Binder replacements against a DUF5675 domain

A phenylalanine on one of the target's strands stands out at the site considered here, an aromatic ring amid aliphatic, small and charged residues from strands, loops and a helix. The target is a DUF5675 domain-containing protein from Alphaproteobacteria, possibly just one domain of it, and the design is an 81-residue minibinder. All structures and binding outcomes below are computed predictions, not measurements.

Target sequence: MADTVLRYVRGNTYLKNLPKAPEGGNAKPAHGLVGELWVGGICFDTLERMDGYVKMEGGQDYANSTMYWHSKYNSYVLNPWLGKDAEQTKKKNILFHPAAVPSHLEGCVGVGFLEGGKLTTSRESFVLIWKLAGGGVGNTKQVLTVTIRVEGSMPALASCAAWAG

Starting binder: MRLVFARFKTAKNGVIFLVKVYEDGSMAITFDDSGKPALVYENGKFTANEELLKKFGVSEEELRKAAEKVREKYLEKKRKQ

A model of the two together, with the target as the first chain:
Amino acid sequence: MADTVLRYVRGNTYLKNLPKAPEGGNAKPAHGLVGELWVGGICFDTLERMDGYVKMEGGQDYANSTMYWHSKYNSYVLNPWLGKDAEQTKKKNILFHPAAVPSHLEGCVGVGFLEGGKLTTSRESFVLIWKLAGGGVGNTKQVLTVTIRVEGSMPALASCAAWAG
Amino acid sequence: MRLVFARFKTAKNGVIFLVKVYEDGSMAITFDDSGKPALVYENGKFTANEELLKKFGVSEEELRKAAEKVREKYLEKKRKQ
């Protein structure tokens, strides 16, 4: 059977939050690009860390990507295959994982439903995505192979508007 | 009937529920993934499961408002496709 295609659509608005300031320094805002993840016709909201880090390329299909249970996040996650071997792709690269605000994302993408300037229900969203992609209910040992289609390049922060609801 | 849109919502009391929209315009709300719907919208009418509403402590009014907002969001996103 053909692999499930998850369409990640980058938008042009951002959210920010101020994480705790480092000792003796000023807090630096973290910025997250608002976007959408479409799975089987169902639309989820996303936040992708804009500040720093390596980015997925826009207009790219990341075939051989995986979805699996990640014990540290206590959740299913999505791992784009960036052309590295499968072990390093799982361990070192960009993940879609549960998050609420941009500062939770160190080069990663949160998925959930935006409410009041934060992603809510992020872990529950990954459970639903898992089911939509054909995963076994409650199966934390199964690994799914999926394609992640990235639509749009990461825009410059200066070209984005603040998210307005 | 095919599921075409869904969103999680959090009630005032913190209970998480899933609003589902089907291709014929009907909707269902569940408090858990495998449970019976607490609220169904079909044929222009809402039908509530009063036992589930009582069990989870969420009013029909709150669920109806959430369902209507989710339907509006679906229609907005469908129009942009």

Each mutant is made from the baseline, meaning the best design so far, and compared with it. Replacements are always in the binder. The first baseline is the starting design, which the model cannot place on the target with confidence.

Q: How does the binder fare with L18D+D32S, which adds an acid to its second strand and removes one from a loop?

A: It is less likely to bind, by the model, and the baseline stands. Neither design has a reliable placement, so there are no contacts to compare and no grounds for blaming either replacement.

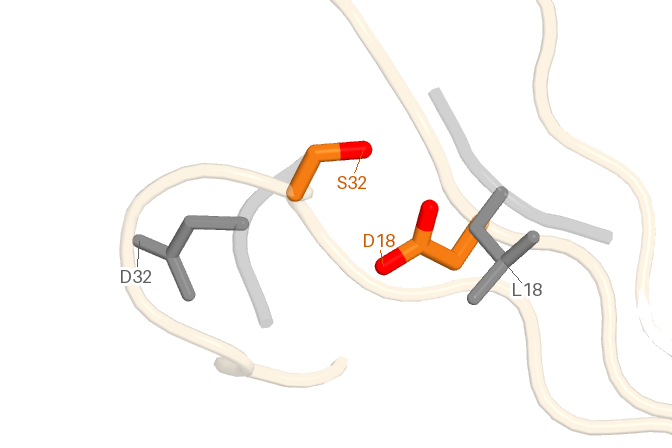
L18D+D32S with the old binder laid onto the new pose, old side chains gray and new ones orange; target residues, blue in these close-ups, are too distant to appear. Here and below, any dashes link polar atoms that lie close in one sampled model; the text follows the consensus of the predictions, so the two can differ.

Q: What does D32S do alone?

A: It comes out behind in the prediction and is dropped. Trading the loop's carboxylate for a small hydroxyl leaves the binding position uncertain, so contacts offer no explanation.

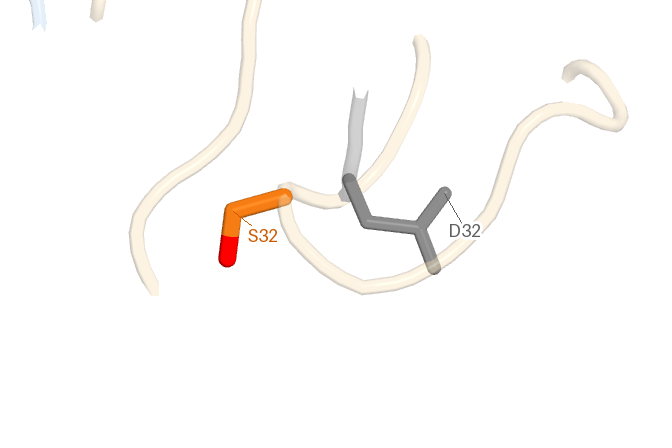
D32S, with no target residue near enough to draw.

Q: L3P+D32S also puts a proline in the loop near the binder's N-terminus. What follows?

A: This mutant is a poorer predicted binder than the start, which remains the baseline. Proline restricts the backbone, but the pair still yields no dependable complex.

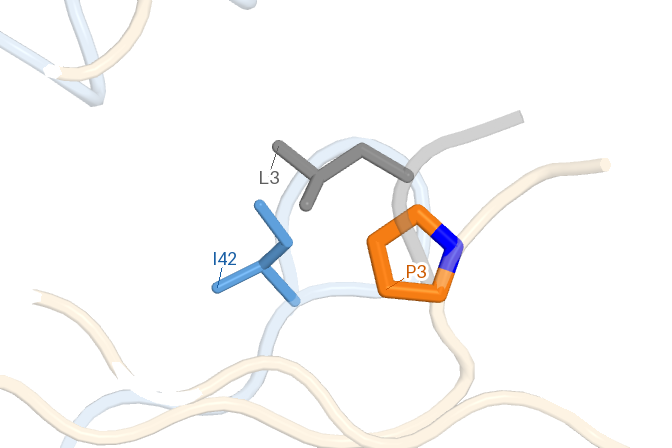
L3P shown with target I42.

Q: What about L3P+K20I+D32S, which also exchanges a lysine on the second strand for isoleucine?

A: It is far more likely to bind, by the model, and all three replacements enter the baseline. A confident complex appears, with binder P3 resting against target I42. On the binder's strands, A6 also meets I42, R7 and F8 lie against target F113, and L18 meets target L128.

Only K20I separates this mutant from the previous one, so it makes the difference in this background, although neither I20 nor S32 holds a steady contact. Isoleucine favors strands and carries no charge, so it may stabilize the sheet or let it approach a hydrophobic surface more easily.

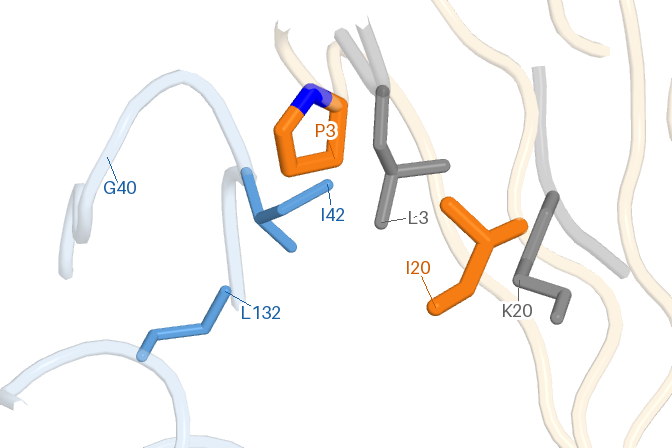
L3P+K20I with target G40, I42 and L132.

Q: L63A shortens a side chain in the binder's second helix. What is the effect?

A: The mutant is predicted to bind more tightly and becomes the baseline. Neither leucine nor alanine keeps in contact with the target, so the interface does not explain the gain. Alanine suits helices, and an effect on the binder's own fold is possible.

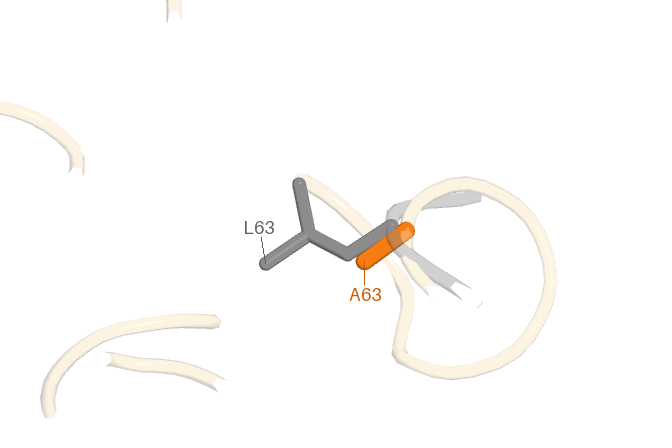
L63A, with no target residue in drawing range.

Q: How does F5E+Q81M, on the first strand and at the C-terminus, compare?

A: It falls far behind in the prediction and is discarded. Binder F5 grazes target G41 and I42, whereas E5 grazes only I42. Position 81 stays clear of the target in both. Replacing an aromatic ring with a charge beside a nonpolar patch is the likelier cost, perhaps also to the binder's own packing, but the two replacements are not separated.

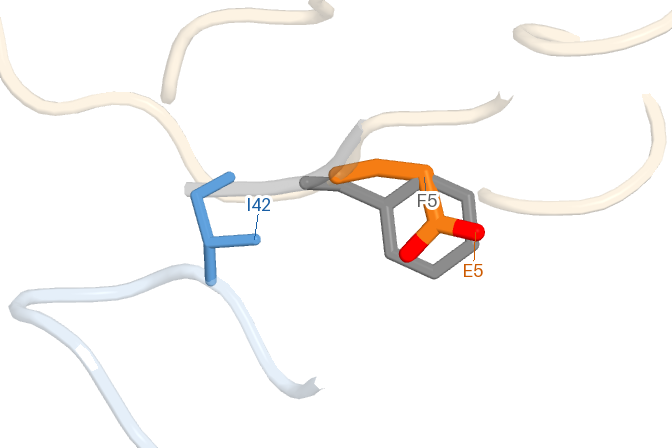
F5E beside target I42.

Q: A6Y+L18I enlarges a first-strand residue and moves the branch point of a second-strand one. What happens?

A: Predicted binding is much weaker, so the baseline stays. Binder A6 sits against target I42 and L18 against target L128, but the mutant cannot be placed confidently. Tyrosine may be too large for the space alanine occupies, though the reshaped side chain at 18 could contribute.

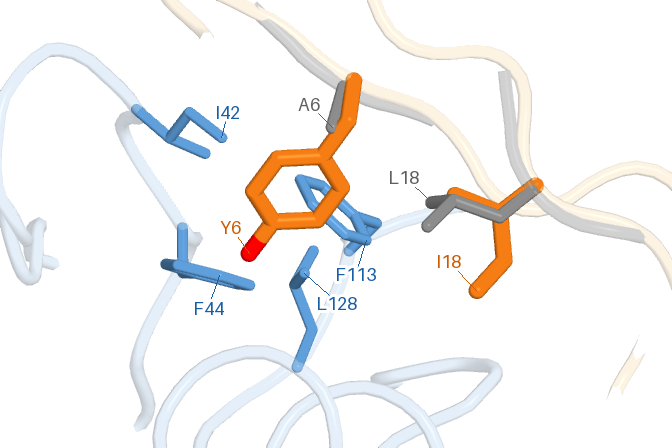
A6Y+L18I laid onto the earlier design's pose, with target I42, F44, F113 and L128.

Q: What comes of reversing a charge in the second helix with K69E?

A: The prediction is essentially level, and K69 is retained. Neither side chain has a lasting target contact, which fits a position where the sign of the charge matters little.

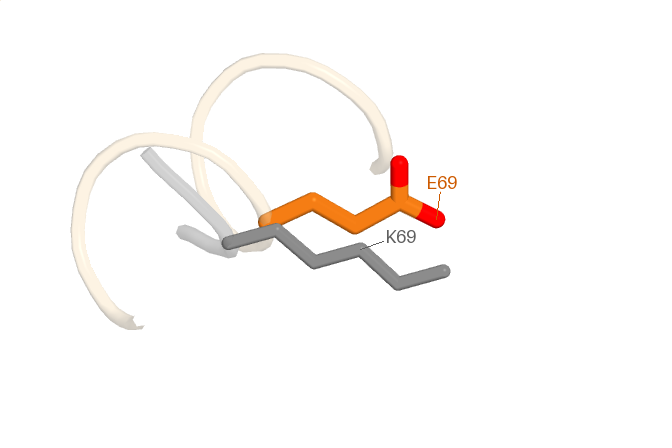
K69E, with no target residue close enough to show.

Q: Where does R7Y+D33E+Q81N, spanning the first strand, a loop and the C-terminus, leave the design?

A: It is a much poorer predicted binder and is set aside. In the baseline, binder R7 lies against target F113, D33 brushes target V137, and Q81 has no steady partner. The mutant loses its reliable placement. Arginine's flexible chain and flat, charged tip can settle against an aromatic ring in a way tyrosine may not reproduce, but any of the three replacements could be involved.

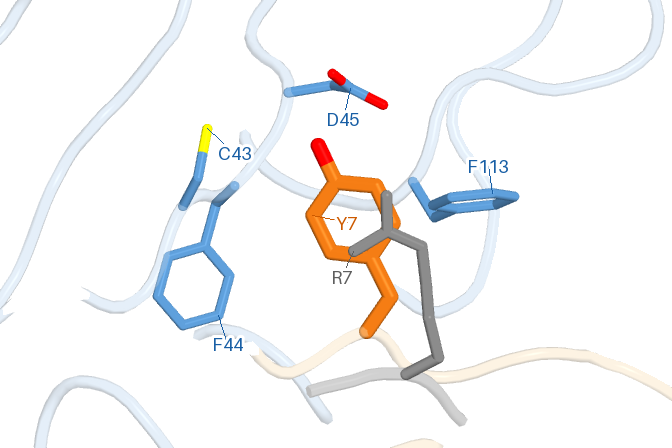
R7Y with target C43, F44, D45 and F113.

Q: F8I+D33W takes an aromatic ring off the first strand and adds one to a loop. How does it do?

A: By the model it is far less likely to bind, and neither replacement is kept. Binder F8 nestles among target F113, T121, E124, S125 and L128, while D33 only skims V137. No confident complex survives. Isoleucine probably cannot fill the space of the flat ring, although the bulky tryptophan may also interfere.

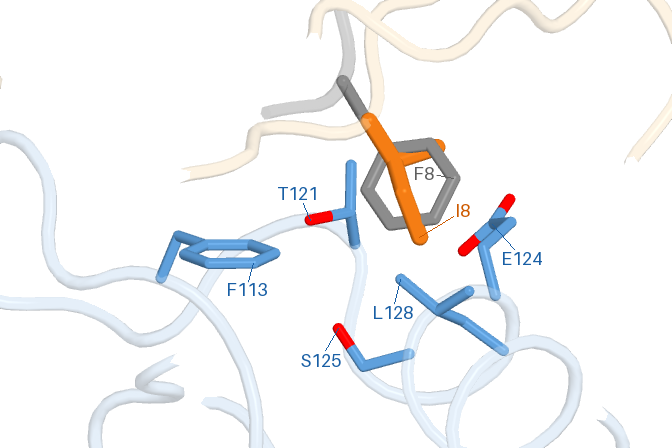
F8I among target F113, T121, E124, S125 and L128.

Q: P3L+I29V restores the original leucine and trims a third-strand residue. What is the result?

A: The mutant comes out far behind in the prediction, leaving the baseline as it is. Binder P3 had rested on target I42 and I29 had no steady target contact; now the whole placement is uncertain. Proline's compact, rigid ring may suit that spot, or the smaller valine may loosen the binder's own packing.

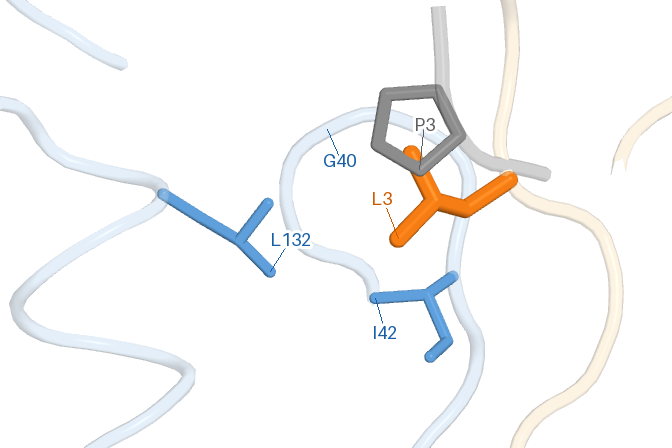
P3L with target G40, I42 and L132.

Q: What does T30S+E42K do on the binder's third and fourth strands?

A: It gives a better predicted binder, and both replacements are carried forward. One removes a methyl group and the other reverses a charge, yet neither position engages the target steadily before or after. The contacts leave this gain unexplained.

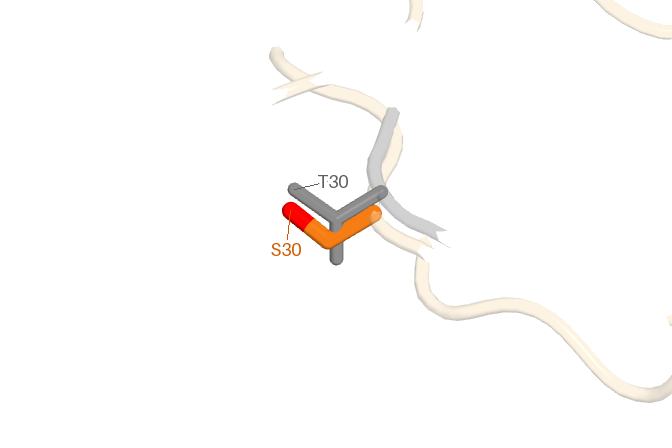
T30S, with no target residue nearby to draw.

Q: K9I+L18D removes a positive charge from the first strand and puts a negative one on the second. How does it compare?

A: Binding is predicted to be tighter, and this mutant becomes the baseline. Position 9 has no steady target contact either way, and binder D18 lies against target L128 as leucine did. The new features are backbone hydrogen bonds from binder F31 and S34 to target K131.

A more negative binder surface might help that lysine settle by the loop, but neither replacement is tested alone. L18D also appeared in the first mutant, which lacked a reliable placement, so its value may depend on the surrounding sequence.

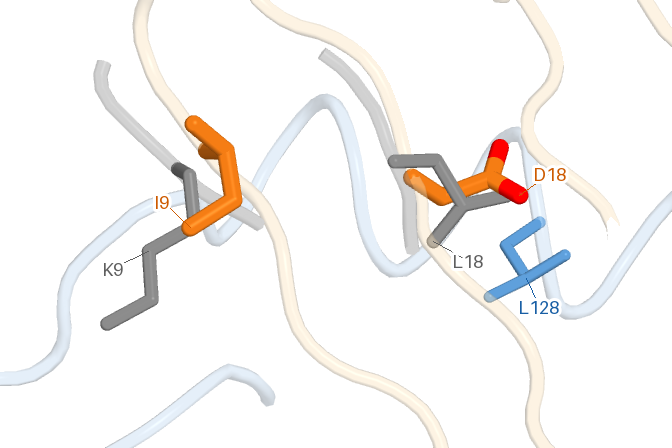
L18D+K9I with target L128.

Q: What happens when V4Q+F8R makes two first-strand positions polar?

A: The design becomes far less likely to bind, by the model, and the baseline holds. Binder V4 lightly touches target G41 and I42, and F8 occupies the pocket between target F113 and the helix bearing L128. The mutant has no trustworthy placement. Burying arginine's charge there would probably be costly, though V4Q may share the blame.

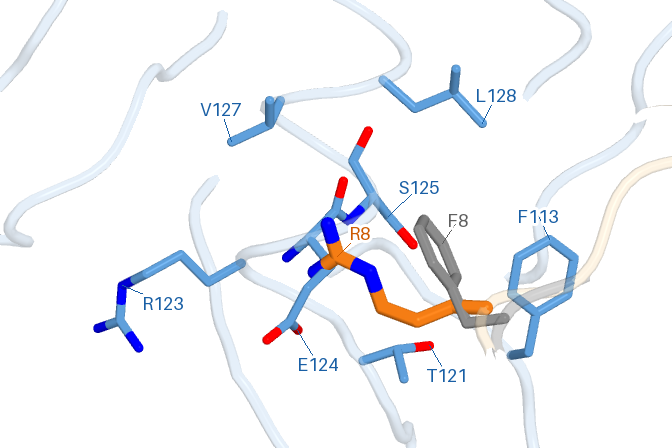
F8R laid onto the earlier design's pose, with target F113, T121, R123, E124, S125, V127 and L128.

Q: P3V+G35Q replaces a proline and a glycine, both in loops. What is the outcome?

A: It is a far poorer predicted binder and is not adopted. Binder P3 had met target I42, and G35 had just reached target V137; afterward the model finds no confident complex. Both residues have unusual backbone preferences, so either loop may change shape. Both mutants that remove P3 fare badly, which suggests a role for proline, but each carries a second replacement.

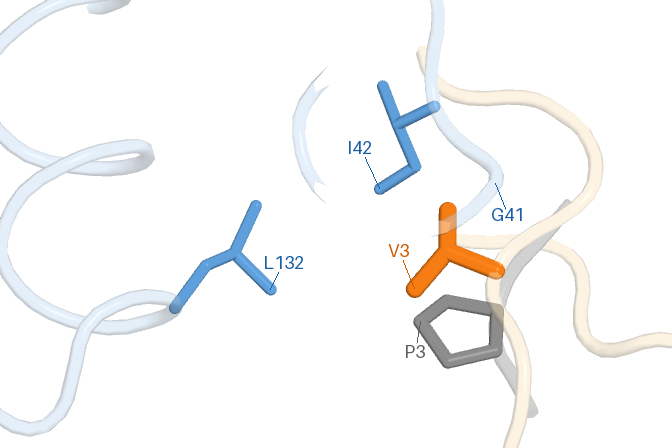
P3V laid onto the earlier design's pose, with target G41, I42 and L132.

Q: How does F8M+F31W fare, with a flexible side chain on the first strand and a larger ring in the loop?

A: It is predicted to bind much more weakly, and the baseline is kept. Binder M8 still meets target T121, E124 and L128 but loses F113 and S125. W31 merely brushes target K131, and the backbone hydrogen bonds from positions 31 and 34 disappear.

There are new contacts: salt bridges from binder D18 to target K131 and from binder K73 to target E115, plus binder S32 against target V127. They apparently cannot make up for a less completely filled pocket and the lost hydrogen bonds.

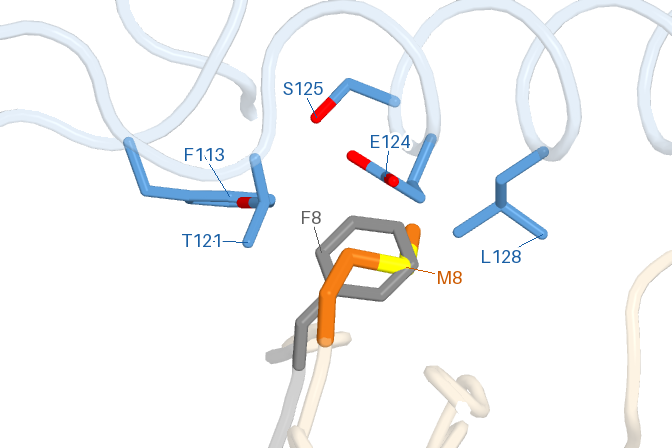
F8M with target F113, T121, E124, S125 and L128.

Q: V4T+S34K adds a hydroxyl to the first strand and a positive charge to the loop. What follows?

A: The mutant comes out behind in the prediction and is dropped. Binder T4 keeps valine's light touch on target G41 and I42. K34 only grazes target K131 and V137, losing the backbone hydrogen bond that S34 made. The bond from binder F31 goes too, as does the contact between binder D18 and target L128. Repulsion between the two lysines could displace the loop, although S34K is not isolated.

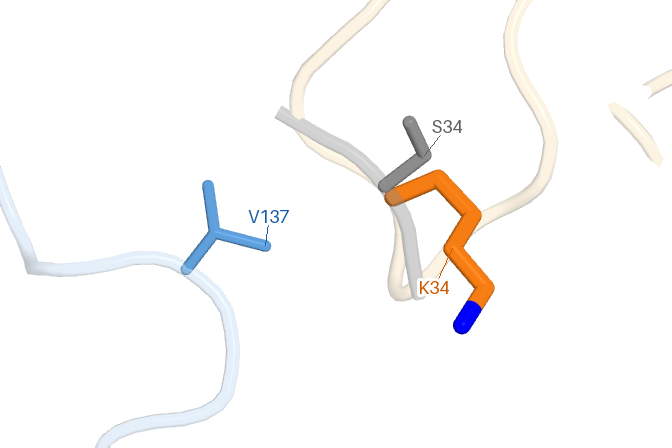
S34K near target V137.

Q: A6L+K77Y places larger nonpolar groups on the first strand and second helix. How does it do?

A: By the model it is less likely to bind, so the baseline is unchanged. Where binder A6 met only target I42, L6 also reaches target F44, F113 and L128. Binder Y77 brushes target W38, where lysine had no steady contact, and binder I20 now meets L128. These added contacts do not explain the decline. Crowding at position 6 would fit both this result and the tyrosine mutant, but neither tests that position alone.

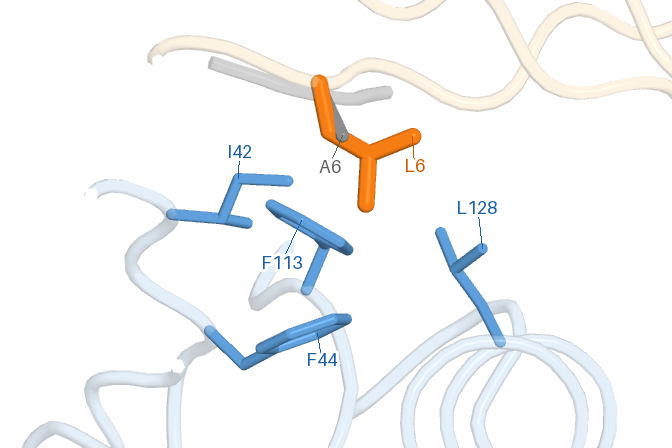
A6L with target I42, F44, F113 and L128.

The best design overall carries L3P+K9I+L18D+K20I+T30S+D32S+E42K+L63A. It is a far better predicted binder than the start, and its modelled interface is confident.

Final binder: MRPVFARFITAKNGVIFDVIVYEDGSMAISFSDSGKPALVYKNGKFTANEELLKKFGVSEEEARKAAEKVREKYLEKKRKQ

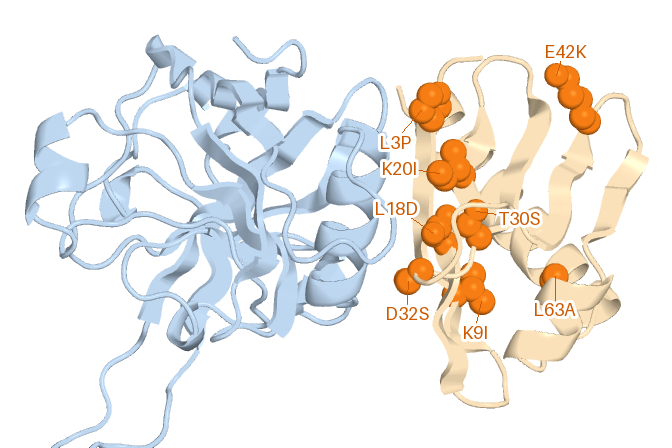
The final complex, with the target pale blue, the binder pale orange and side chains that differ from the start as orange spheres.

The predictions favor a binder that lays its first two strands across the target's I42, F113 and L128. Phenylalanine at binder position 8 is central, fitting among target F113, T121, E124, S125 and L128. Compact P3 and A6 suit target I42, and the long side chain of R7 lies against F113. On the second strand, I16 meets target E124, D18 meets L128, and isoleucine is preferred to lysine at 20 even without a steady contact. The loop carrying F31 and S34 should offer its backbone to target K131.

The predictions disfavor mutants that give up the ring at binder position 8 or the proline at 3, add bulk at 6, put an acid at 5, or bring tryptophan or lysine into the loop facing K131. These cautions are inferences from combined replacements. Extra contacts alone do not ensure a better prediction, and some gains arise at positions with no steady target contact.